A tryptophan on a short helix, with lysines and an arginine close by, marked the site on this target, an NlpC/P60 family protein from Halanaerobium. The binder was a nanobody. All structures and binding effects described here were computed, not measured.

Target sequence: MNPEKYLNKKYKFNGRGKGGYDCLGLVVDFLADNGVILPDTDGRIIESDWMTKDKNRLPNGLSLYCDQVNIKDKQPLDVVVFLIGGIPRHAGVLIDDYKFIHIFDNSTARISKFDKWKKRLHSIWRVR

Starting nanobody: EVQLVESGGGLVQAGGSLRLSCVASGIPVGDEFMAWYRQPPGNERDWVATINDNDIDYADSVKGRFTVSRDNAKNTLYLQMNSLEPEDTATYYCWDIDYDIWGQGTLVTVSS

A model of the two together, with the target as the first chain:
Amino acid sequence: MNPEKYLNKKYKFNGRGKGGYDCLGLVVDFLADNGVILPDTDGRIIESDWMTKDKNRLPNGLSLYCDQVNIKDKQPLDVVVFLIGGIPRHAGVLIDDYKFIHIFDNSTARISKFDKWKKRLHSIWRVR
Amino acid sequence: EVQLVESGGGLVQAGGSLRLSCVASGIPVGDEFMAWYRQPPGNERDWVATINDNDIDYADSVKGRFTVSRDNAKNTLYLQMNSLEPEDTATYYCWDIDYDIWGQGTLVTVSS
Repeated sequence: MNPEKYLNKKYKFNGRGKGGYDCLGLVVDFLADNGVILPDTDGRIIESDWMTKDKNRLPNGLSLYCDQVNIKDKQPLDVVVFLIGGIPRHAGVLIDDYKFIHIFDNSTARISKFDKWKKRLHSIWRVR
Repeated sequence: EVQLVESGGGLVQAGGSLRLSCVASGIPVGDEFMAWYRQPPGNERDWVATINDNDIDYADSVKGRFTVSRDNAKNTLYLQMNSLEPEDTATYYCWDIDYDIWGQGTLVTVSS
């Protein structure tokens, strides 16, 4: 697993690597670089289900291709979903038992400590 | 009602220092995941720093020059900005990620 390749990559709305990433674009590309395919044919797999009018569009989109994982069974390459303002709209990828890689709006990709984010954890997903 | 109000912006010469404040009301800041962002004239809002509990991260462009701190007694998040450069000219915003609220911003202008 090579998280250093992604550090300081820039944010871009709907970005999939050319000129930057959004949070899901980073997740998809990082997983693919490590041999795990989360389907996202144009970076819209999660965004395309917004017509469901569901605050849960991100975890609902993940449920199409992933199984939900209990926190004690989490492992590297699982997708972690966090609440922002009470809405599950931020995602990252576990790189080990303690850390995950992600990118915030208008920032750069970075590694954060899972335990510091745990109180805002919504769900954890493993690609089938 | 939850509000964030930034202050402390102004005009400063390159090499100078400013301290920005973000005063919160309606929430305690001590446990919140908070951030400083800035919007240079004509550009998008860019990340400056985050604080999550006692873990603080900085953008590479400000690391070593800017320092984040909090004062829980005053319910205030601070951004100490040293060695200011003209490229630091921007409107600075604080963001509470847990409540997903932004302040209205404070303008910093760094002259050469």

Numbering runs sequentially along each chain, not by an antibody scheme. That tryptophan, target W117, met binder F33 in CDR1, the first of the nanobody's three binding loops. Each variant was built on the template, the best design so far, and its edits were dropped unless it improved on that design.

## N54→F and W95→D

Predicted binding after N54→F and W95→D was far worse than the template's. In CDR2, N54 had hydrogen-bonded to target K116, while W95 in CDR3 had grazed target I84 and R89. No reliable pose emerged, and neither edit could be singled out.

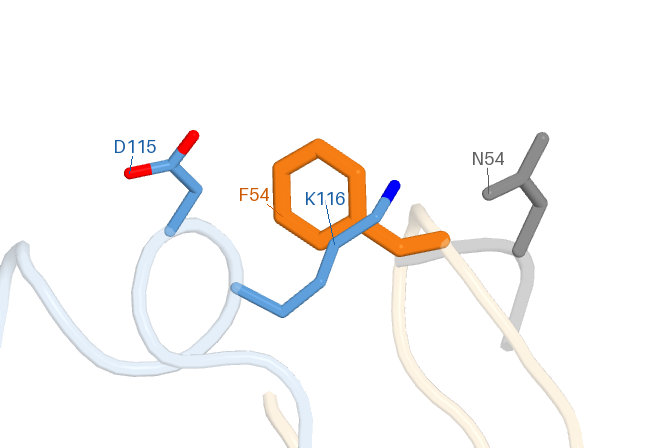
N54→F near target D115 and K116, overlaid on the earlier pose, with the old side chain gray, the new one orange and target residues blue. In every panel, a dashed line is a polar contact in that particular model; a bond that most other predictions lack is treated as absent in the text.

## Y99→P

Y99→P made for a far worse binder in the model. This CDR3 tyrosine had only brushed target G85, yet the variant found no convincing pose. Proline may have distorted the neighbouring backbone, where binder I97 and D98 hydrogen-bonded to G85.

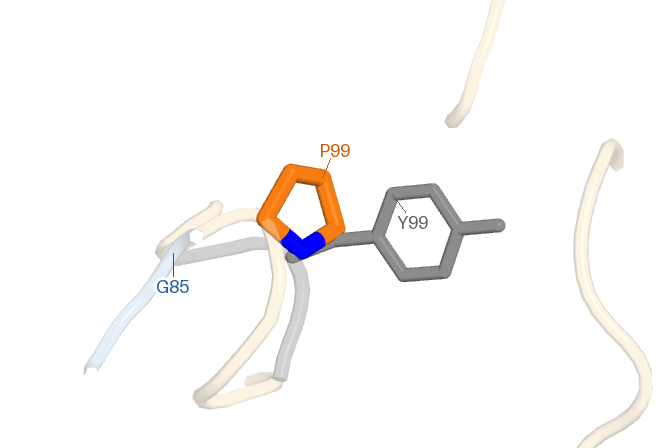
Y99→P beside target G85, overlaid on the earlier pose.

## D31→G and D98→E

With D31→G and D98→E, the target was predicted to be held far more weakly. D31 in CDR1 had skimmed target K119, whereas D98 had bonded to the backbone of target G85 and formed a salt bridge with R120. The pose became uncertain, perhaps through glutamate's extra length or glycine's flexibility.

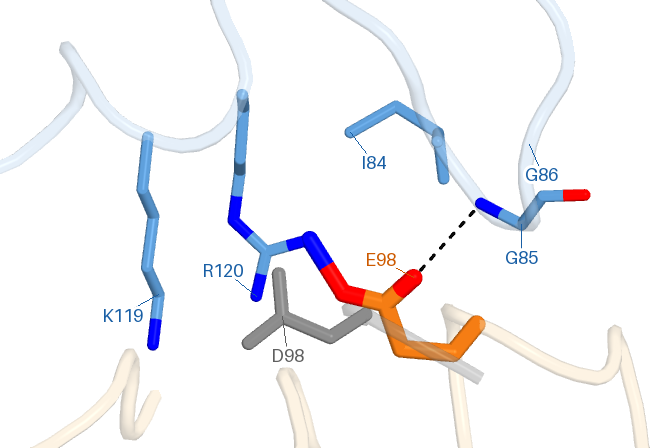
D98→E with target G85, K119 and R120.

## N52→T and D98→N

Under N52→T and D98→N, the computed interaction was disfavoured. CDR2 position 52 lost its hydrogen bond to the backbone of target K116, and neutral N98 only grazed target G85, G86 and R120. The binder shifted, losing F33's packing on target F104. Either edit could have been responsible.

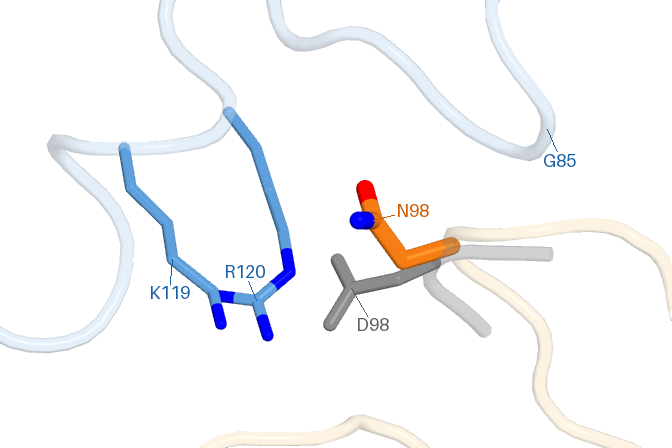
D98→N with target G85, K119 and R120.

## D55→A and Y99→F

Together, D55→A and Y99→F compromised predicted affinity. CDR2 position 55 exchanged a salt bridge with target K113 for packing against R110, and F99 made no lasting contact. As the pose moved, framework residues Y37 and R45 lost hydrogen bonds to target D105 and N106.

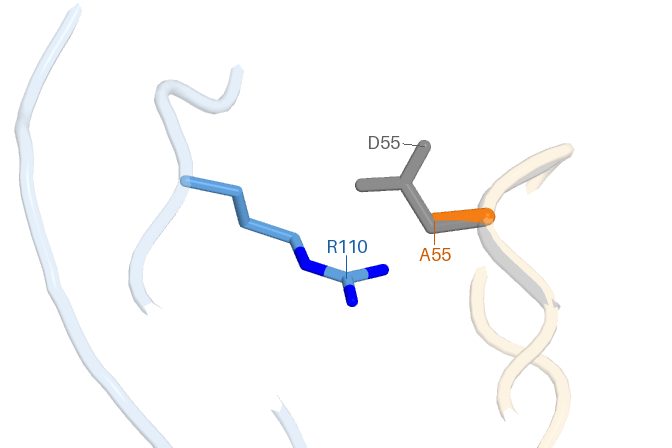
D55→A near target R110, with the old binder overlaid on the new pose.

## N54→G

With N54→G, the target found the nanobody a tighter partner in the model. Glycine gave up the hydrogen bond to target K116, but the backbone of neighbouring binder D53 gained one to that lysine. A more flexible turn may have let CDR2 settle better. This variant became the template.

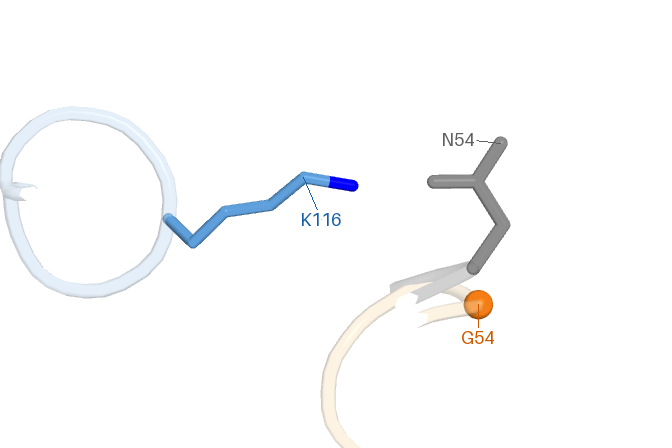
N54→G beside target K116.

## D100→L

Computed binding after D100→L fell far below the template's. In CDR3, D100 had rested against target I84 and formed a salt bridge with R89. Leucine might have suited I84 but could not pair with arginine, a plausible reason that no dependable pose appeared.

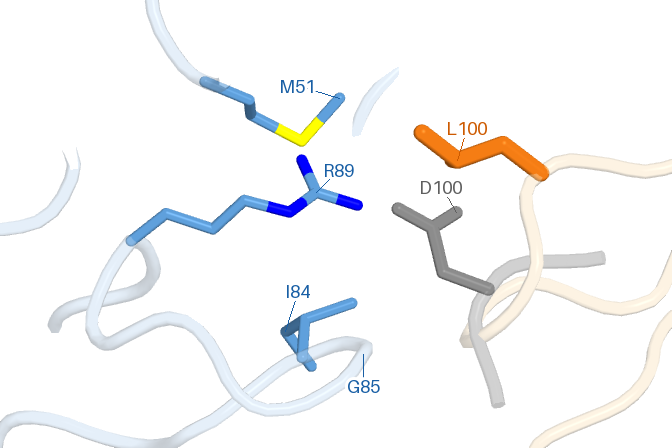
D100→L with target I84, G85 and R89.

## D31→E and F33→T

D31→E with F33→T made for a far poorer predicted binder. In this template, D31 had held target K119 by a salt bridge and a backbone hydrogen bond, and F33 had lain against target W117 and R120. The pose was unresolved, possibly for want of the aromatic ring, though the longer acid may also have mattered.

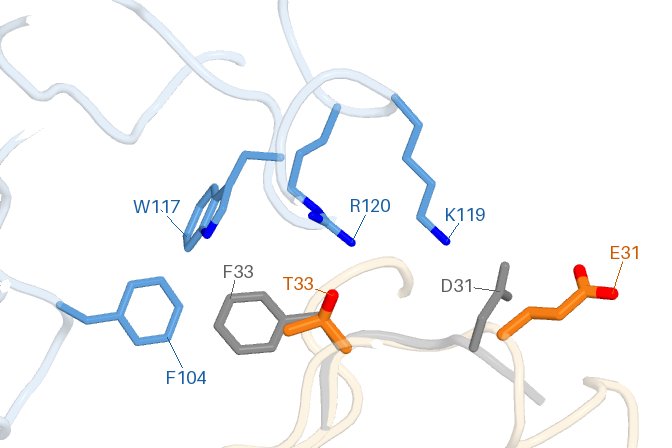
F33→T and D31→E with target F104, W117, K119 and R120, overlaid on the earlier pose.

## D55→E and D100→Y

With D55→E and D100→Y, the modelled hold on the target was far weaker. E55 lost the salt bridge that D55 now made with target K116. Y100 packed against target R89 and D105 and hydrogen-bonded to D105, but the R89 salt bridge disappeared, as did binder I97's backbone bond to target G85. The new contacts apparently could not repay these losses.

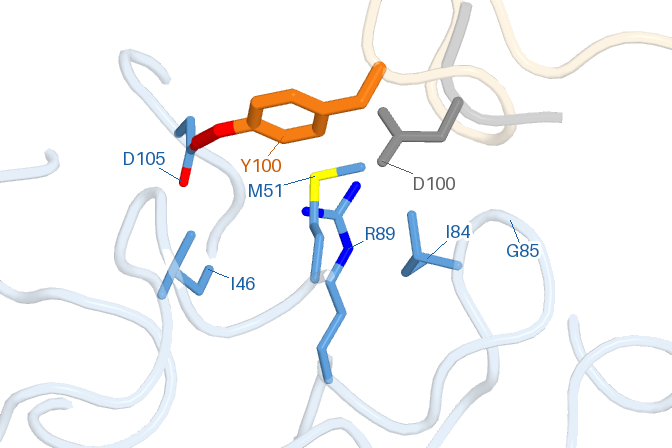
D100→Y with target I84, G85, R89 and D105.

## D98→S

Under D98→S, the predicted interaction was strongly disfavoured. No trustworthy pose remained. Serine could in principle have kept the backbone bond to target G85, so this single edit pointed to the importance of the salt bridge with target R120.

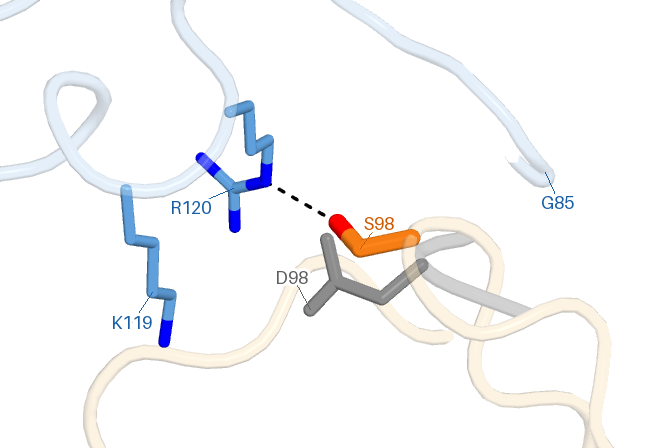
D98→S with target G85, K119 and R120.

## D53→Q

D53→Q severely compromised computed affinity. The CDR2 aspartate had packed against target K116 and paired with its charge, whereas glutamine merely brushed K116 and K119. Binder N52 gained contacts with target R120, but framework R45 and W47 lost their hydrogen bonds to target N106. The charge pair seemed to steady distant contacts too.

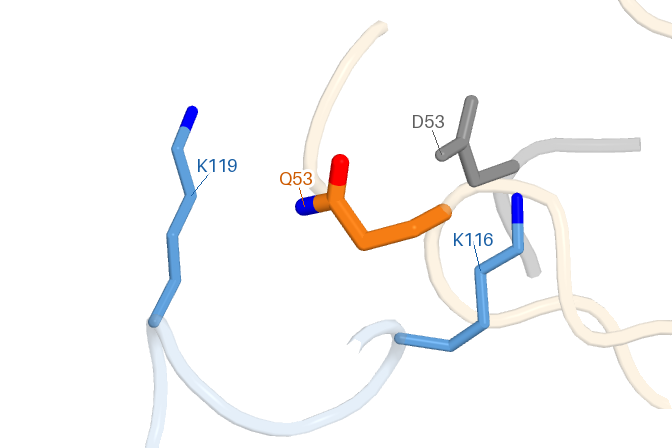
D53→Q with target K116 and K119.

## D98→L

With D98→L, the target was expected to find the nanobody a far looser partner. Leucine offered no charge to target R120, and the complex could not be placed reliably. Both serine and leucine had now failed alone here, suggesting a need for the aspartate itself.

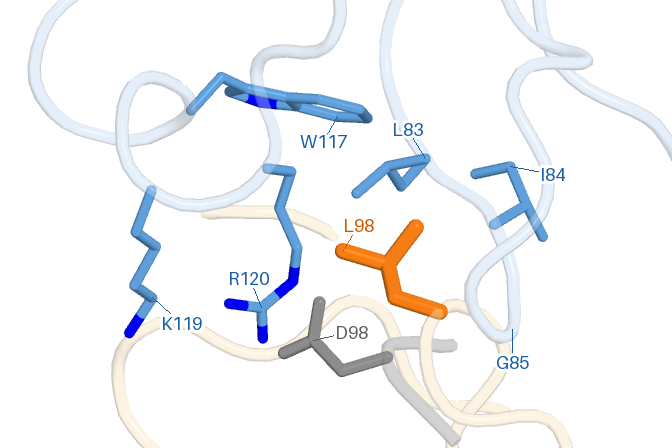
D98→L with target I84, G85, W117 and R120.

## N52→Q

Predicted binding after N52→Q was worse than the template's. Glutamine kept the hydrogen bond to the backbone of target K116 and added one to W117, but binder D53 lost its salt bridge with K116. The longer side chain may have gained a bond at the cost of a more valuable one.

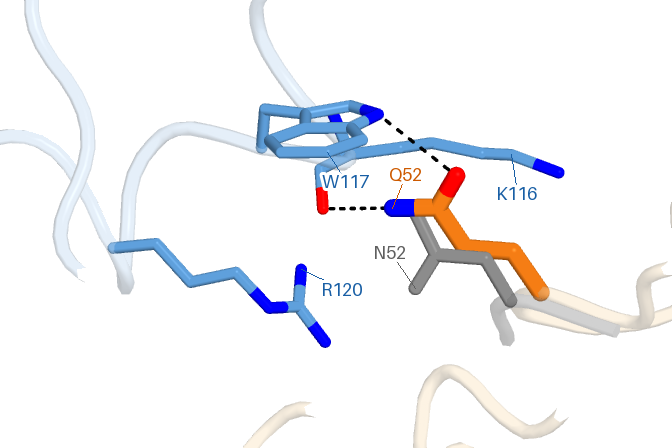
N52→Q with target K116, W117 and R120.

## T50→S

T50→S made for a better binder in the model. The CDR2 threonine had made no steady contact, and serine only grazed target F104, so direct contact explained little. Elsewhere, binder E32 gained a salt bridge with target K119, and binder I97 packed against target W117 and R120, while binder F33 left R120. Removing a methyl group perhaps allowed this repacking. The edit joined N54→G in the template.

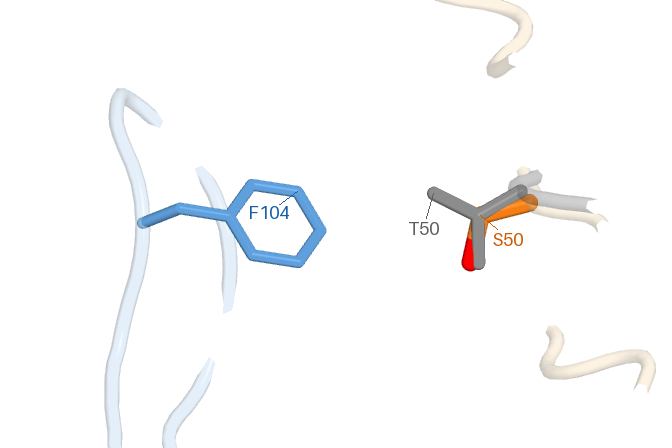
T50→S beside target F104.

## F33→L and D57→S

With F33→L and D57→S, the target was predicted to be held much more weakly. F33 had packed against target F104 and W117, while D57 in CDR2 had scarcely reached target R110. No clear pose formed. The missing ring seemed the likelier cause, but it was not tested alone.

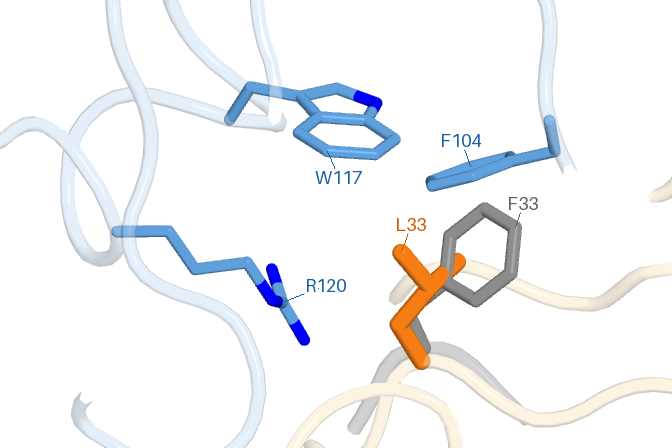
F33→L with target F104, W117 and R120.

## D55→N

Under D55→N, the modelled interaction was heavily disfavoured. Aspartate had formed salt bridges with target K113 and K116, whereas asparagine just skimmed R110. The binder shifted, and its Y37 and R45 lost hydrogen bonds to target D105 and N106. Because the two side chains are similar in size, charge was probably what mattered.

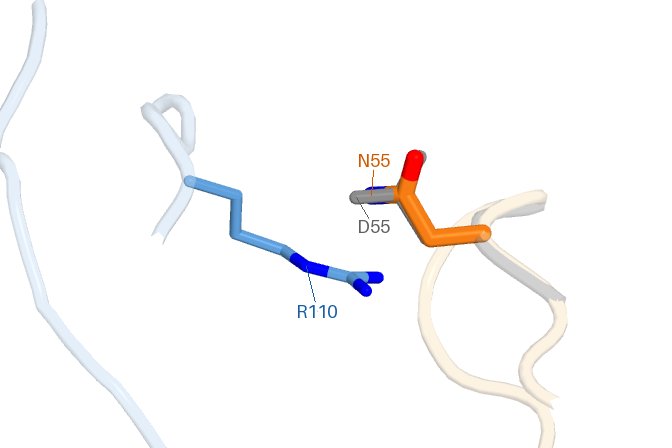
D55→N near target R110, with the old binder overlaid on the new pose.

## F33→Y and D100→S

F33→Y and D100→S sharply reduced predicted affinity. Tyrosine added a hydroxyl to the ring that had met target F104 and W117, and serine removed the charge facing target R89. No credible pose resulted. Given D100→L, the lost charge might have sufficed, leaving tyrosine's effect unknown.

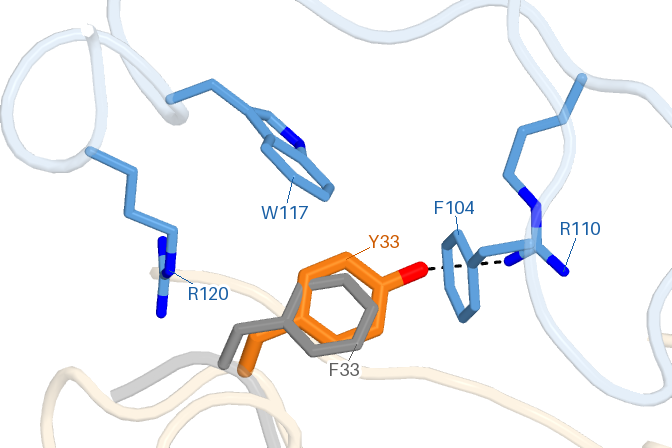
F33→Y with target F104, R110, W117 and R120.

## N52→I

With N52→I, the nanobody became a far looser partner in the model. Isoleucine packed against target F104 and W117 but could not supply the side-chain hydrogen bond to K116. The pose shifted, separating binder F33 from target F104 and breaking binder D31's salt bridge with target K119. Isoleucine may have competed with F33 for the aromatic patch.

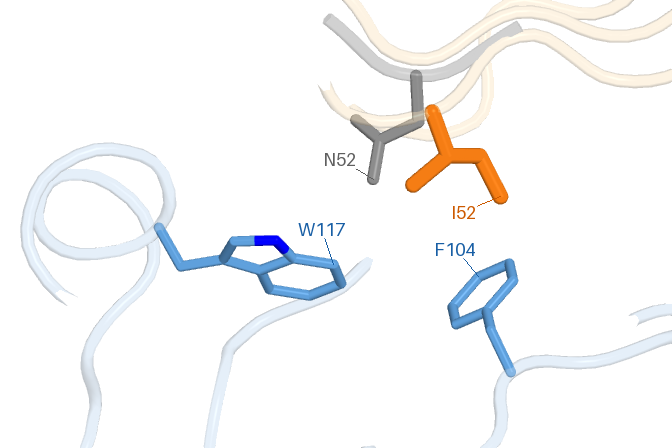
N52→I near target F104 and W117, with the old binder overlaid on the new pose.

## E32→D and I97→A

Computed binding after E32→D and I97→A was better than the template's. In CDR1, D32 kept the salt bridge with target K119. In CDR3, A97 gave up packing against target I84, W117 and R120 but kept its backbone bond to G85. Binder W95 now packed against target I84, and binder N52 rested on target K116 and hydrogen-bonded to R120. The smaller side chains may have made room, though neither edit could be credited alone. Both were kept.

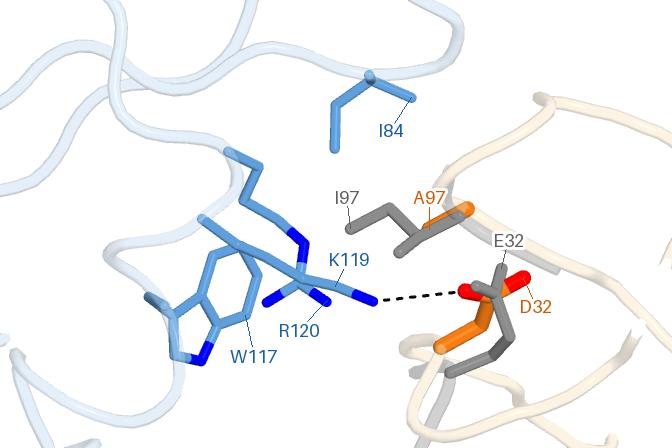
I97→A and E32→D with target I84, W117, K119 and R120.

## What the target favoured

The best design carried E32→D, T50→S, N54→G and I97→A, and was predicted to bind far better than the starting nanobody.

Final sequence: EVQLVESGGGLVQAGGSLRLSCVASGIPVGDDFMAWYRQPPGNERDWVASINDGDIDYADSVKGRFTVSRDNAKNTLYLQMNSLEPEDTATYYCWDADYDIWGQGTLVTVSS

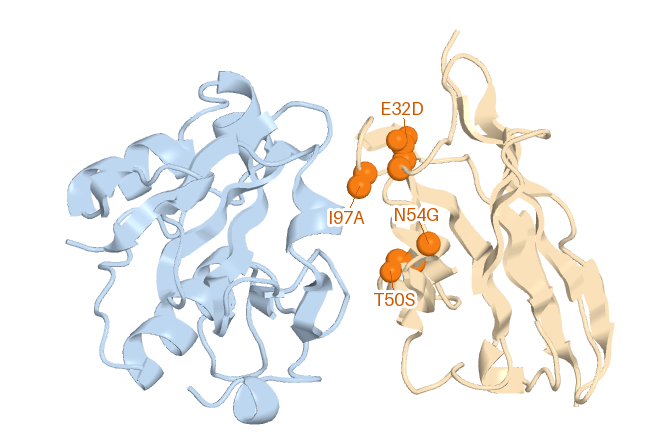
The final complex, with the target pale blue, the binder pale orange and side chains that differ from the start as orange spheres.

The predictions favoured short acidic side chains facing the target's positive charges: binder D53 at target K116, D55 at K113 and K116, D98 at K119 and R120, and D100 at R89. Binder D31 and D32 also paired with target K119, though neither was edited alone.

They favoured keeping binder F33 against target F104 and W117, on evidence from paired edits only, and a short amide at binder position 52 for the backbone of target K116. The CDR3 backbone at 97 and 98 held target G85, while framework Y37, E44, R45 and W47 held the target loop around N106. Small residues suited binder positions 50, 54 and, alongside D32, 97.

The changes to avoid, by these predictions, were removing the charge at binder position 53, 55, 98 or 100, putting proline at 99, and making 52 longer or hydrophobic, even where the replacement offered new contacts.